# Reading a nanobody interface on TcrA

A bulky tryptophan stands out among the mostly small and aliphatic residues of this site on TcrA, a transcriptional regulatory protein from Gordonia sp. MP11Mi. The binder is a nanobody, numbered sequentially along its chain. All structures here are models, and all binding effects are predictions from them, not measurements.

Target: MKVLVIDDDPAIAETVRRTMVSQGWTAAVAADGITGLDAASGDDFDVIVLDIMMPGRSGYEVVRDLRRSGVWTPVLMLASAQSASSLGSSSRG

Starting nanobody: DVQLVESGGGLVQPGGSLRLSCAASESITDSSPMAWYRQGPGEQRELVAVILSGDLLLYADSVKGRFTISRDNAKNMVYLLMSNLRPEDTAVYYCNRLGGEPWGQGTQVTVSS

Structure prediction before any mutation:
């Protein structure tokens, strides 16, 4: 299995990459949707892991761009890593 | 050998809900990525949901917002809560470690009126 990880957070991307490799997968990382789209179009991936929580564009918008570009590789969307409440302006909303 | 037993499947109407369960024979920890897969008639087995850590959840695009993966490490259980089910969700569902072998028997989910 070969996975492309699209996430602008290098710590999260590395965590996902290492976890996938530890399970016997080959993994590549792209730091944004544009680079990810280019990689997905140029190589055969079995699955794309895509972060919803990216600056500027939601993961859903990136999926739409991928499909419009003719990339039909299955996408696994990374749900929020923020499961605990934090002291700040938005904890849920 | 870790044994995984899936259960909770059945026949359900479109729009309905089911909760699938996966019982593991050995302890599950946050370092043990777990996944639900499915295989529809004549199709390849595909990833549906993955739980990497308590915080990091992955979902197939086709099920995002409708399915929820979770686990209870104290009970050695992994769950898939499926809501707003559609005929396209009809498949045999399998639980496994991410990238793991062997496969259990799976549990059949049939969404039909």
């Amino acid at each position: 299995m070969k996975v492309l990880v699209i996430d602008d957070d290098p710590a999260i991307a590395e965590t996902v990459r290492r976890t996938m490799v530890s399970q016997g997968w080959t993994a590549a990382v792209a730091a944004d949707g544009i680079t990810g789209l280019d990689a997905a179009s140029g190589d055969d991936f079995d699955v794309i892991v895509l972060d919803i929580m990216m600056p500027g564009r939601s993961g859903y918008e990136v999926v739409r761009d991928l499909r419009r570009s003719g990339v039909w590789t299955p996408v696994l969307m990374l749900a929020s890593a923020q499961s605990a409440s934090s002291l700040g302006s938005s904890s849920r909303g | 050998d870790v044994q995984l037993v899936e259960s909770g499947g059945g026949l359900v109407q479109p729009g309905g809900s089911l909760r699938l369960s996966c019982a593991a024979s050995e302890s599950i920890t946050d370092s043990s990525p777990m996944a639900w897969y499915r295989q529809g008639p004549g199709e390849q087995r595909e990833l549906v949901a993955v739980i990497l850590s308590g915080d990091l959840l992955l979902y197939a695009d086709s099920v995002k917002g409708r399915f929820t993966i979770s686990r209870d490490n104290a009970k050695n259980m992994v769950y898939l809560l499926m809501s707003n089910l559609r005929p396209e969700d009809t498949a045999v569902y399998y639980c496994n470690r991410l990238g793991g072998e062997p496969w259990g028997q799976g549990t059949q989910v049939t969404v039909s009126s």

Each round alters the working design, meaning the best so far, and is compared with it.

## Round 1: p.Leu98Gln and p.Gly99Trp

In the binder's CDR3, Leu98 rests against target Met20 and Trp25, while Gly99 grazes Trp25. The pair is predicted to weaken binding. No reliable pose emerges; polar glutamine may suit these greasy neighbours poorly, but either substitution could be responsible.

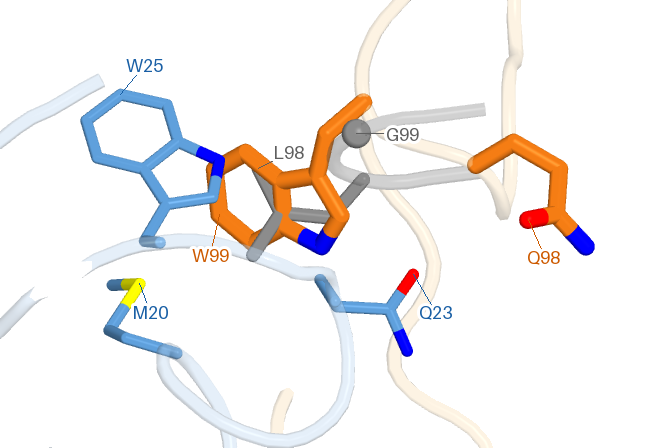
Binder p.Leu98Gln and p.Gly99Trp near target Met20, Gln23 and Trp25, with old side chains gray, new ones orange and target residues blue. Each close-up shows one of several predicted models, with close polar atoms joined by dashes; the description keeps to bonds found in a majority of the models.

## Round 2: p.Leu58Asn and p.Gly99Ser

CDR2's Leu58 nestles among target strand residues Val49, Leu76 and Leu78, and Gly99 skims target Trp25. Predicted binding weakens sharply. The placement is uncertain, and burying asparagine's amide among hydrocarbons is a plausible cost.

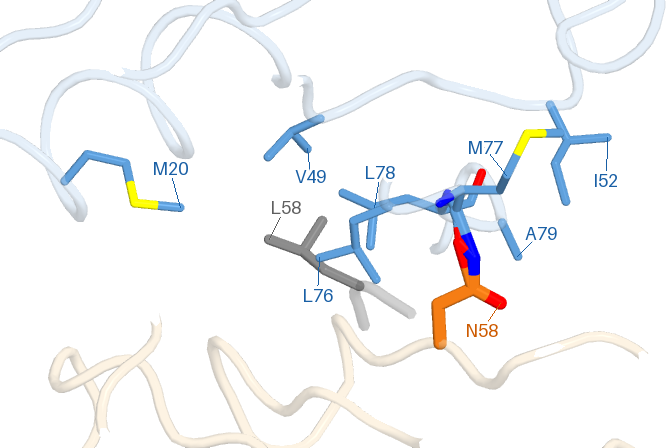
Binder p.Leu58Asn near target Val49, Leu76 and Leu78.

## Round 3: p.Leu98Val

Binder Leu98, the partner of target Met20 and Trp25, now changes alone. Valine is predicted to weaken binding. Without a dependable pose, we can only infer that hydrophobicity is not enough and that leucine's reach or shape matters.

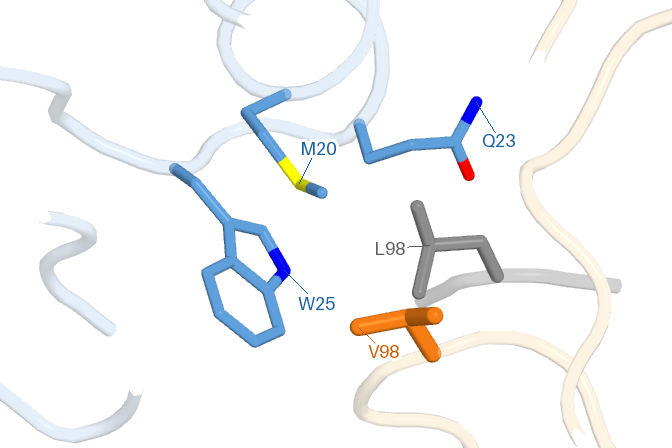
Binder p.Leu98Val near target Met20, Gln23 and Trp25.

## Round 4: p.Pro33Lys and p.Leu57Ile

CDR1's Pro33 meets target helix residues Thr19 and Gln23, while CDR2's Leu57 shares a backbone hydrogen bond with target Ala79. Much weaker binding is predicted, with no convincing pose. Losing proline's compact ring or branching next to the bonded backbone could each contribute.

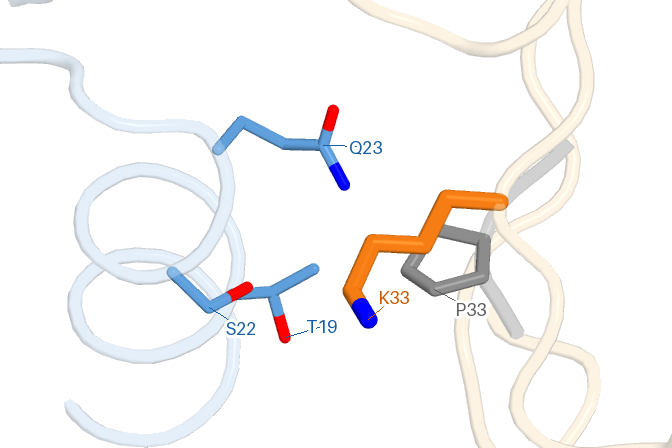
Binder p.Pro33Lys near target Thr19, Ser22 and Gln23.

## Round 5: p.Leu57Gly and p.Gly99Trp

Binder Leu57 holds target Ala79 through its backbone, and Gly99 brushes target Trp25. Together the substitutions are predicted to weaken binding. Gly57 keeps the hydrogen bond and Trp99 reaches target Trp25 and Val47, so contacts do not explain the loss. Glycine's flexibility may loosen the strand pairing.

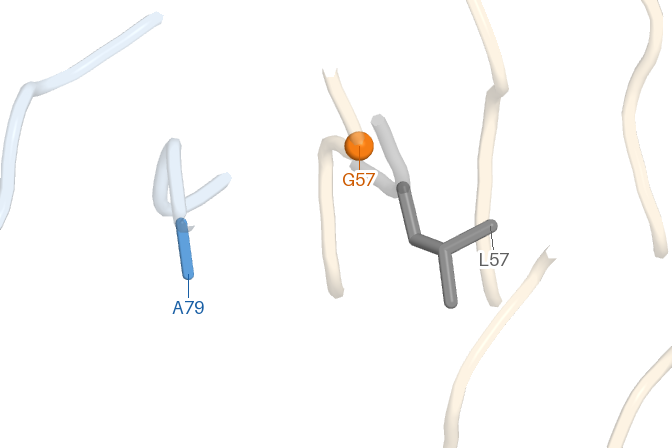
Binder p.Leu57Gly beside target Ala79.

## Round 6: p.Leu52Phe and p.Leu58Ile

In CDR2, Leu52 leans on target helix residues Val16 and Thr19, and Leu58 on target Val49, Leu76 and Leu78. The prediction is far weaker binding, with an unresolved pose. Both replacements are hydrophobic, which points to a problem of shape at one or both positions.

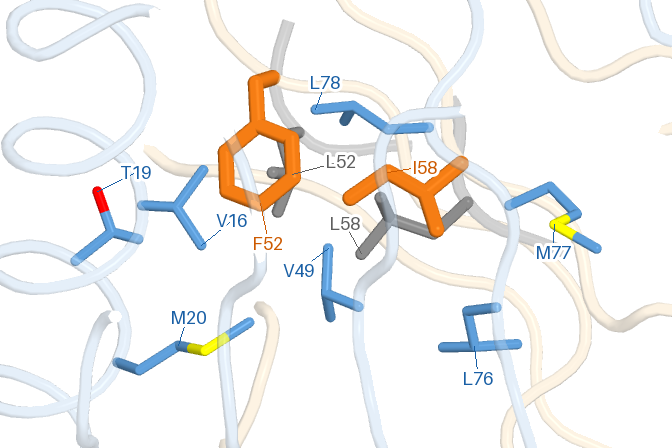
Binder p.Leu52Phe and p.Leu58Ile near target Val16, Thr19, Val49, Leu76 and Leu78.

## Round 7: p.Val50Thr and p.Leu58Lys

CDR2's Val50 lightly touches target Leu76, part of the patch that binder Leu58 covers. These substitutions are predicted to weaken binding greatly. The nanobody finds no settled position, perhaps because a hydroxyl and a charge are expensive to bury against nonpolar strands.

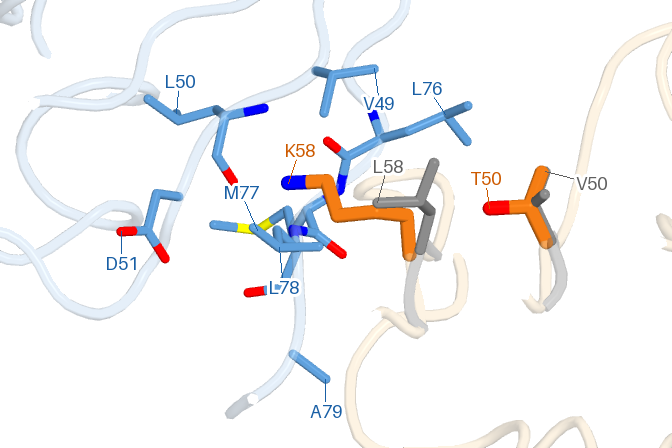
Binder p.Val50Thr and p.Leu58Lys, overlaid on the working design's pose, near target Val49, Leu76 and Leu78.

## Round 8: p.Leu56Arg

Leu56 in CDR2 lies against target Leu78. Arginine is predicted to weaken binding. Its placement is unclear, but a long, charged side chain probably replaces a leucine-to-leucine contact poorly.

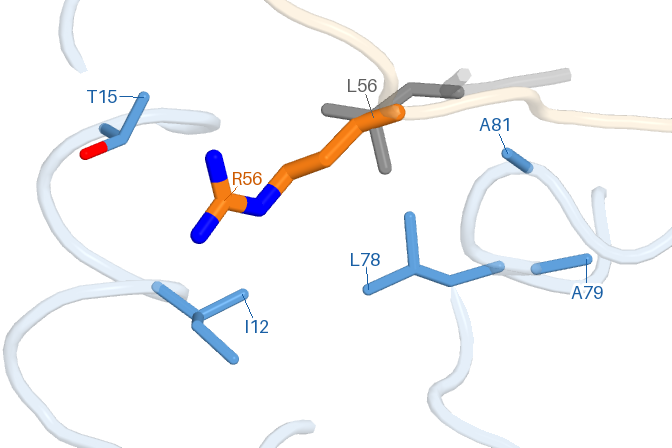
Binder p.Leu56Arg near target Ile12, Thr15 and Leu78.

## Round 9: p.Leu56Phe and p.Leu57Met

Binder Leu56 contacts target Leu78, and Leu57 bonds to the backbone of target Ala79. Predicted binding weakens. Yet Phe56 keeps Leu78 and adds target Thr15 and Ser80, while Met57 keeps the bond and also presses on Ala79. These contacts leave the loss unexplained: touching more need not mean fitting better.

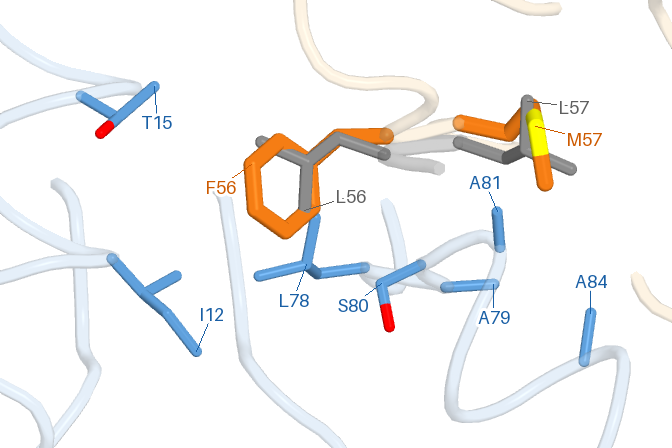
Binder p.Leu56Phe and p.Leu57Met near target Thr15, Leu78, Ala79 and Ser80.

## Round 10: p.Ser53Pro and p.Leu57Tyr

CDR2's Ser53 has no consistent target partner, and Leu57 has its backbone bond to target Ala79. The pair is predicted to strengthen binding and enters the working design. Pro53 meets target Thr19, while Tyr57 retains the bond and reaches target Ala81. Proline may stiffen the loop and tyrosine extend the buried surface, though their contributions are not separated here.

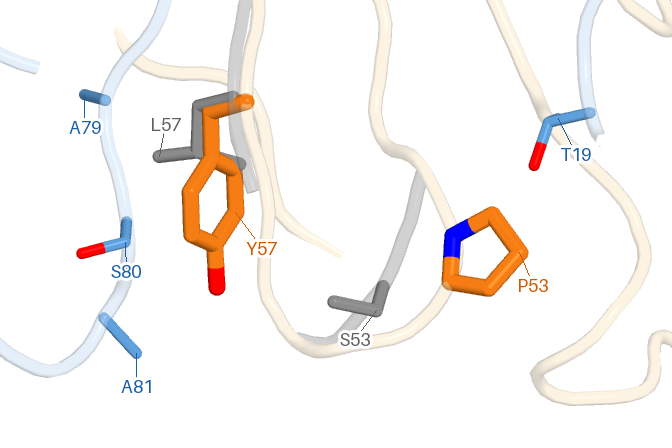
Binder p.Ser53Pro and p.Leu57Tyr near target Thr19, Ala79 and Ala81.

## Round 11: p.Leu56Gly and p.Gly99Val

Binder Leu56 now sits among target Ile12, Thr15, Leu78 and Ser80, and Gly99 still grazes target Trp25. Binding is predicted to weaken severely, and no trustworthy pose results. Removing the leucine could leave a cavity, although valine may share the blame.

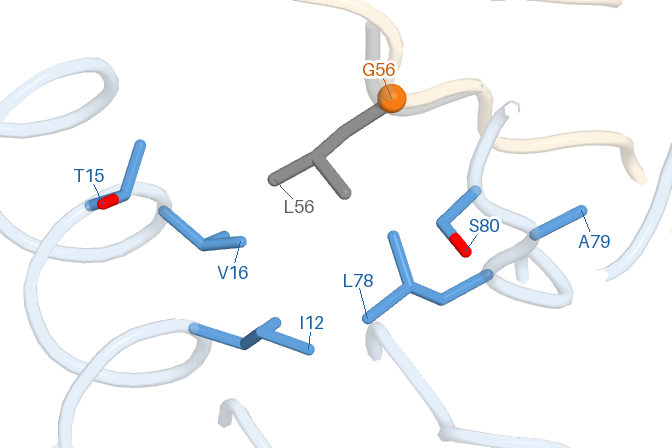
Binder p.Leu56Gly, overlaid on the working design's pose, near target Ile12, Thr15, Leu78 and Ser80.

## Round 12: p.Gly99Arg

Binder Gly99 offers only its glancing contact with target Trp25. Arginine is predicted to strengthen binding and is carried forward. Arg99 lies along target Gln23 and hydrogen-bonds to it. Binder Leu98 also gains Gln23 and trades its packing against Trp25 for a backbone hydrogen bond. Arginine's length and hydrogen-bond donors probably suit this polar edge.

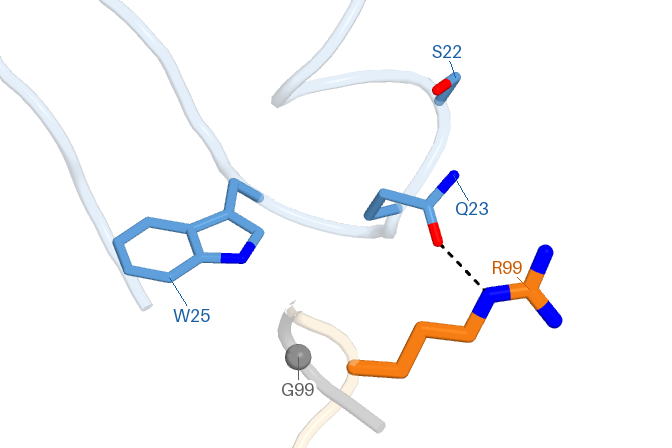
Binder p.Gly99Arg near target Ser22, Gln23 and Trp25.

## Round 13: p.Asp55Ser and p.Leu98Gly

CDR2's Asp55 touches target Ala81 and bonds to it backbone to backbone. Binder Leu98 contacts target Met20, Gln23 and Trp25. A large weakening of binding is predicted, with the pose in doubt. Stripping away leucine's side chain plausibly uncovers Met20, but serine's role is unknown.

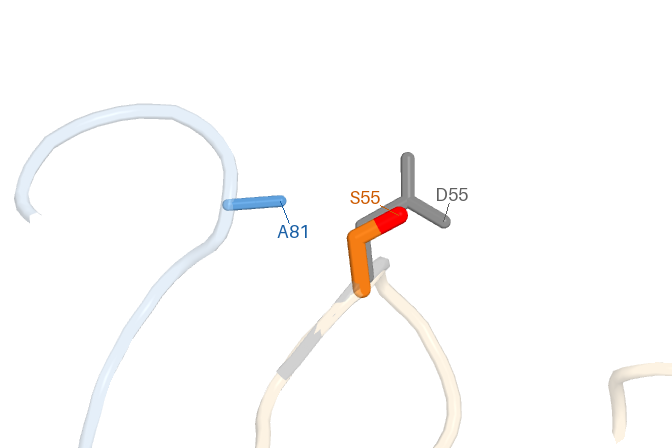
Binder p.Asp55Ser beside target Ala81.

## Round 14: p.Tyr57Lys

Binder Tyr57 bonds to the backbone of target Ala79 and covers Ser80 and Ala81. Lysine alone is predicted to weaken binding markedly. The nanobody shifts, Lys57 only skims Ala79, and binder Asp55 loses its hold on Ala81. The ring likely helps seat this whole stretch of CDR2.

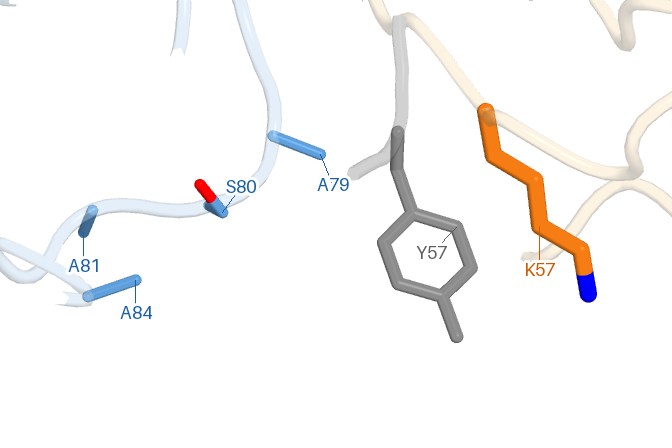
Binder p.Tyr57Lys near target Ala79, Ser80 and Ala81.

## Round 15: p.Asp55Met and p.Leu98Ile

Binder Asp55 holds target Ala81, while Leu98 touches target Met20 and Gln23 and bonds to Trp25. Weaker binding is predicted. Met55 merely brushes the target, and Ile98 keeps its neighbours without the hydrogen bond. Binder Tyr57 also loses target Ser80 and Ala81, and Arg99 its bond to Gln23, suggesting that both loops sit less well.

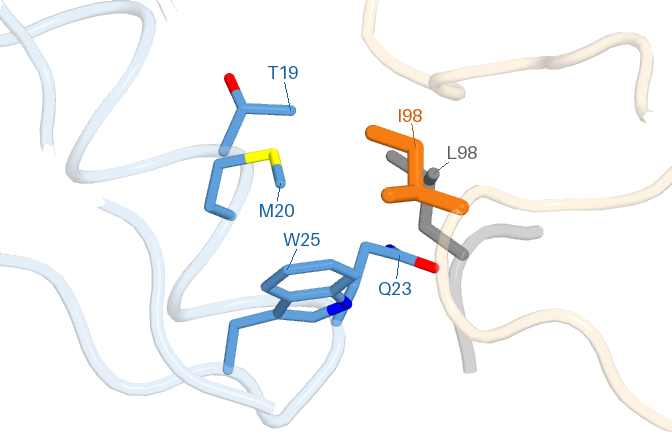
Binder p.Leu98Ile near target Met20, Gln23 and Trp25.

## Round 16: p.Pro33Val and p.Tyr57Leu

Binder Pro33 rests on target Thr19 and Gln23, and Tyr57 spans target Ala79 to Ala81. The combination is predicted to weaken binding. Val33 retains only Gln23, and Leu57 only the Ala79 bond. The hydrogen bonds from binder Asp55 and Arg99 vanish too, so either lost ring may have been supporting its neighbours.

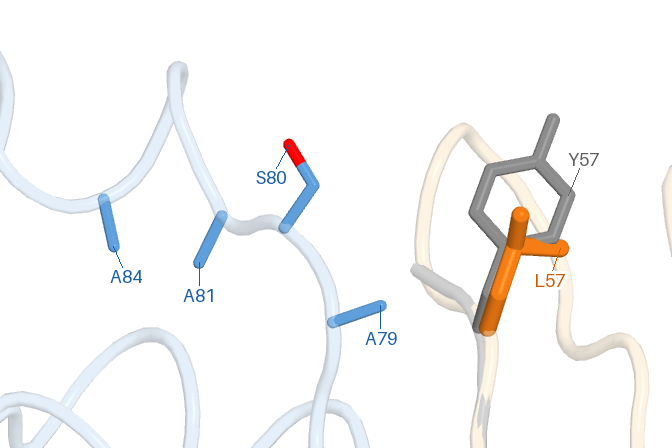
Binder p.Tyr57Leu near target Ala79, Ser80 and Ala81.

## Round 17: p.Leu58Val and p.Leu98Val

Binder Leu58 covers target Val49, Leu76 and Leu78, while Leu98 adjoins target Met20, Gln23 and Trp25. Predicted binding becomes far weaker. No firm pose remains, possibly because the shorter, beta-branched valines fit neither surface.

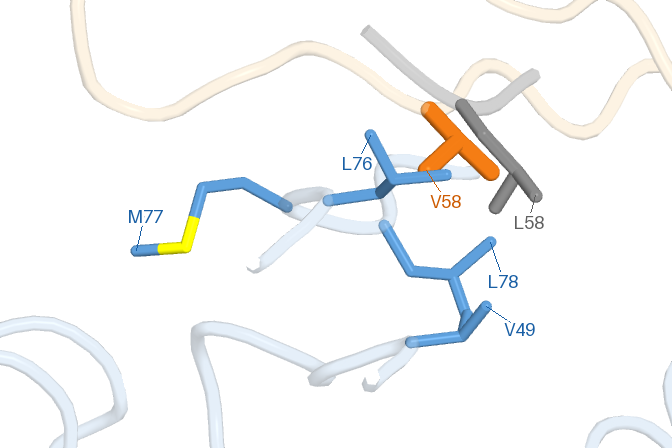
Binder p.Leu58Val near target Val49, Leu76 and Leu78.

## What this target wants

The best design, from round 12, carries p.Ser53Pro, p.Leu57Tyr and p.Gly99Arg. It is predicted to bind far more strongly than the start, with moderate confidence in its interface.

Final nanobody: DVQLVESGGGLVQPGGSLRLSCAASESITDSSPMAWYRQGPGEQRELVAVILPGDLYLYADSVKGRFTISRDNAKNMVYLLMSNLRPEDTAVYYCNRLRGEPWGQGTQVTVSS

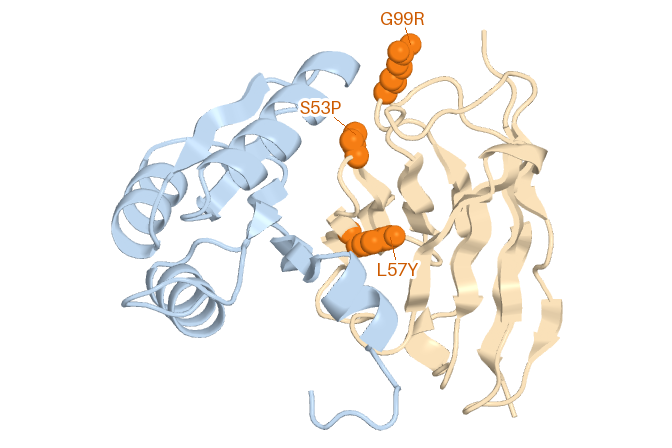
The final complex, with the target pale blue, the binder pale orange and the substituted side chains as orange spheres.

The predictions favor a CDR2 whose backbone pairs with target Met77, Ala79 and Ala81 through binder Tyr59, Tyr57 and Asp55. Around it, they favor leucines: binder Leu58 on the target's hydrophobic strands, Leu52 and Leu56 against its helix, and Leu98 on Met20. They also favor compact binder prolines at 33 and 53 beside target Thr19, an aromatic ring at 57 over target Ser80 and Ala81, and arginine at 99 bonding to target Gln23.

They discourage lysine at binder position 57, and charge, polarity or shortening in place of those leucines. Even isoleucine and phenylalanine appear only in variants predicted to bind more weakly, although paired substitutions leave individual blame uncertain.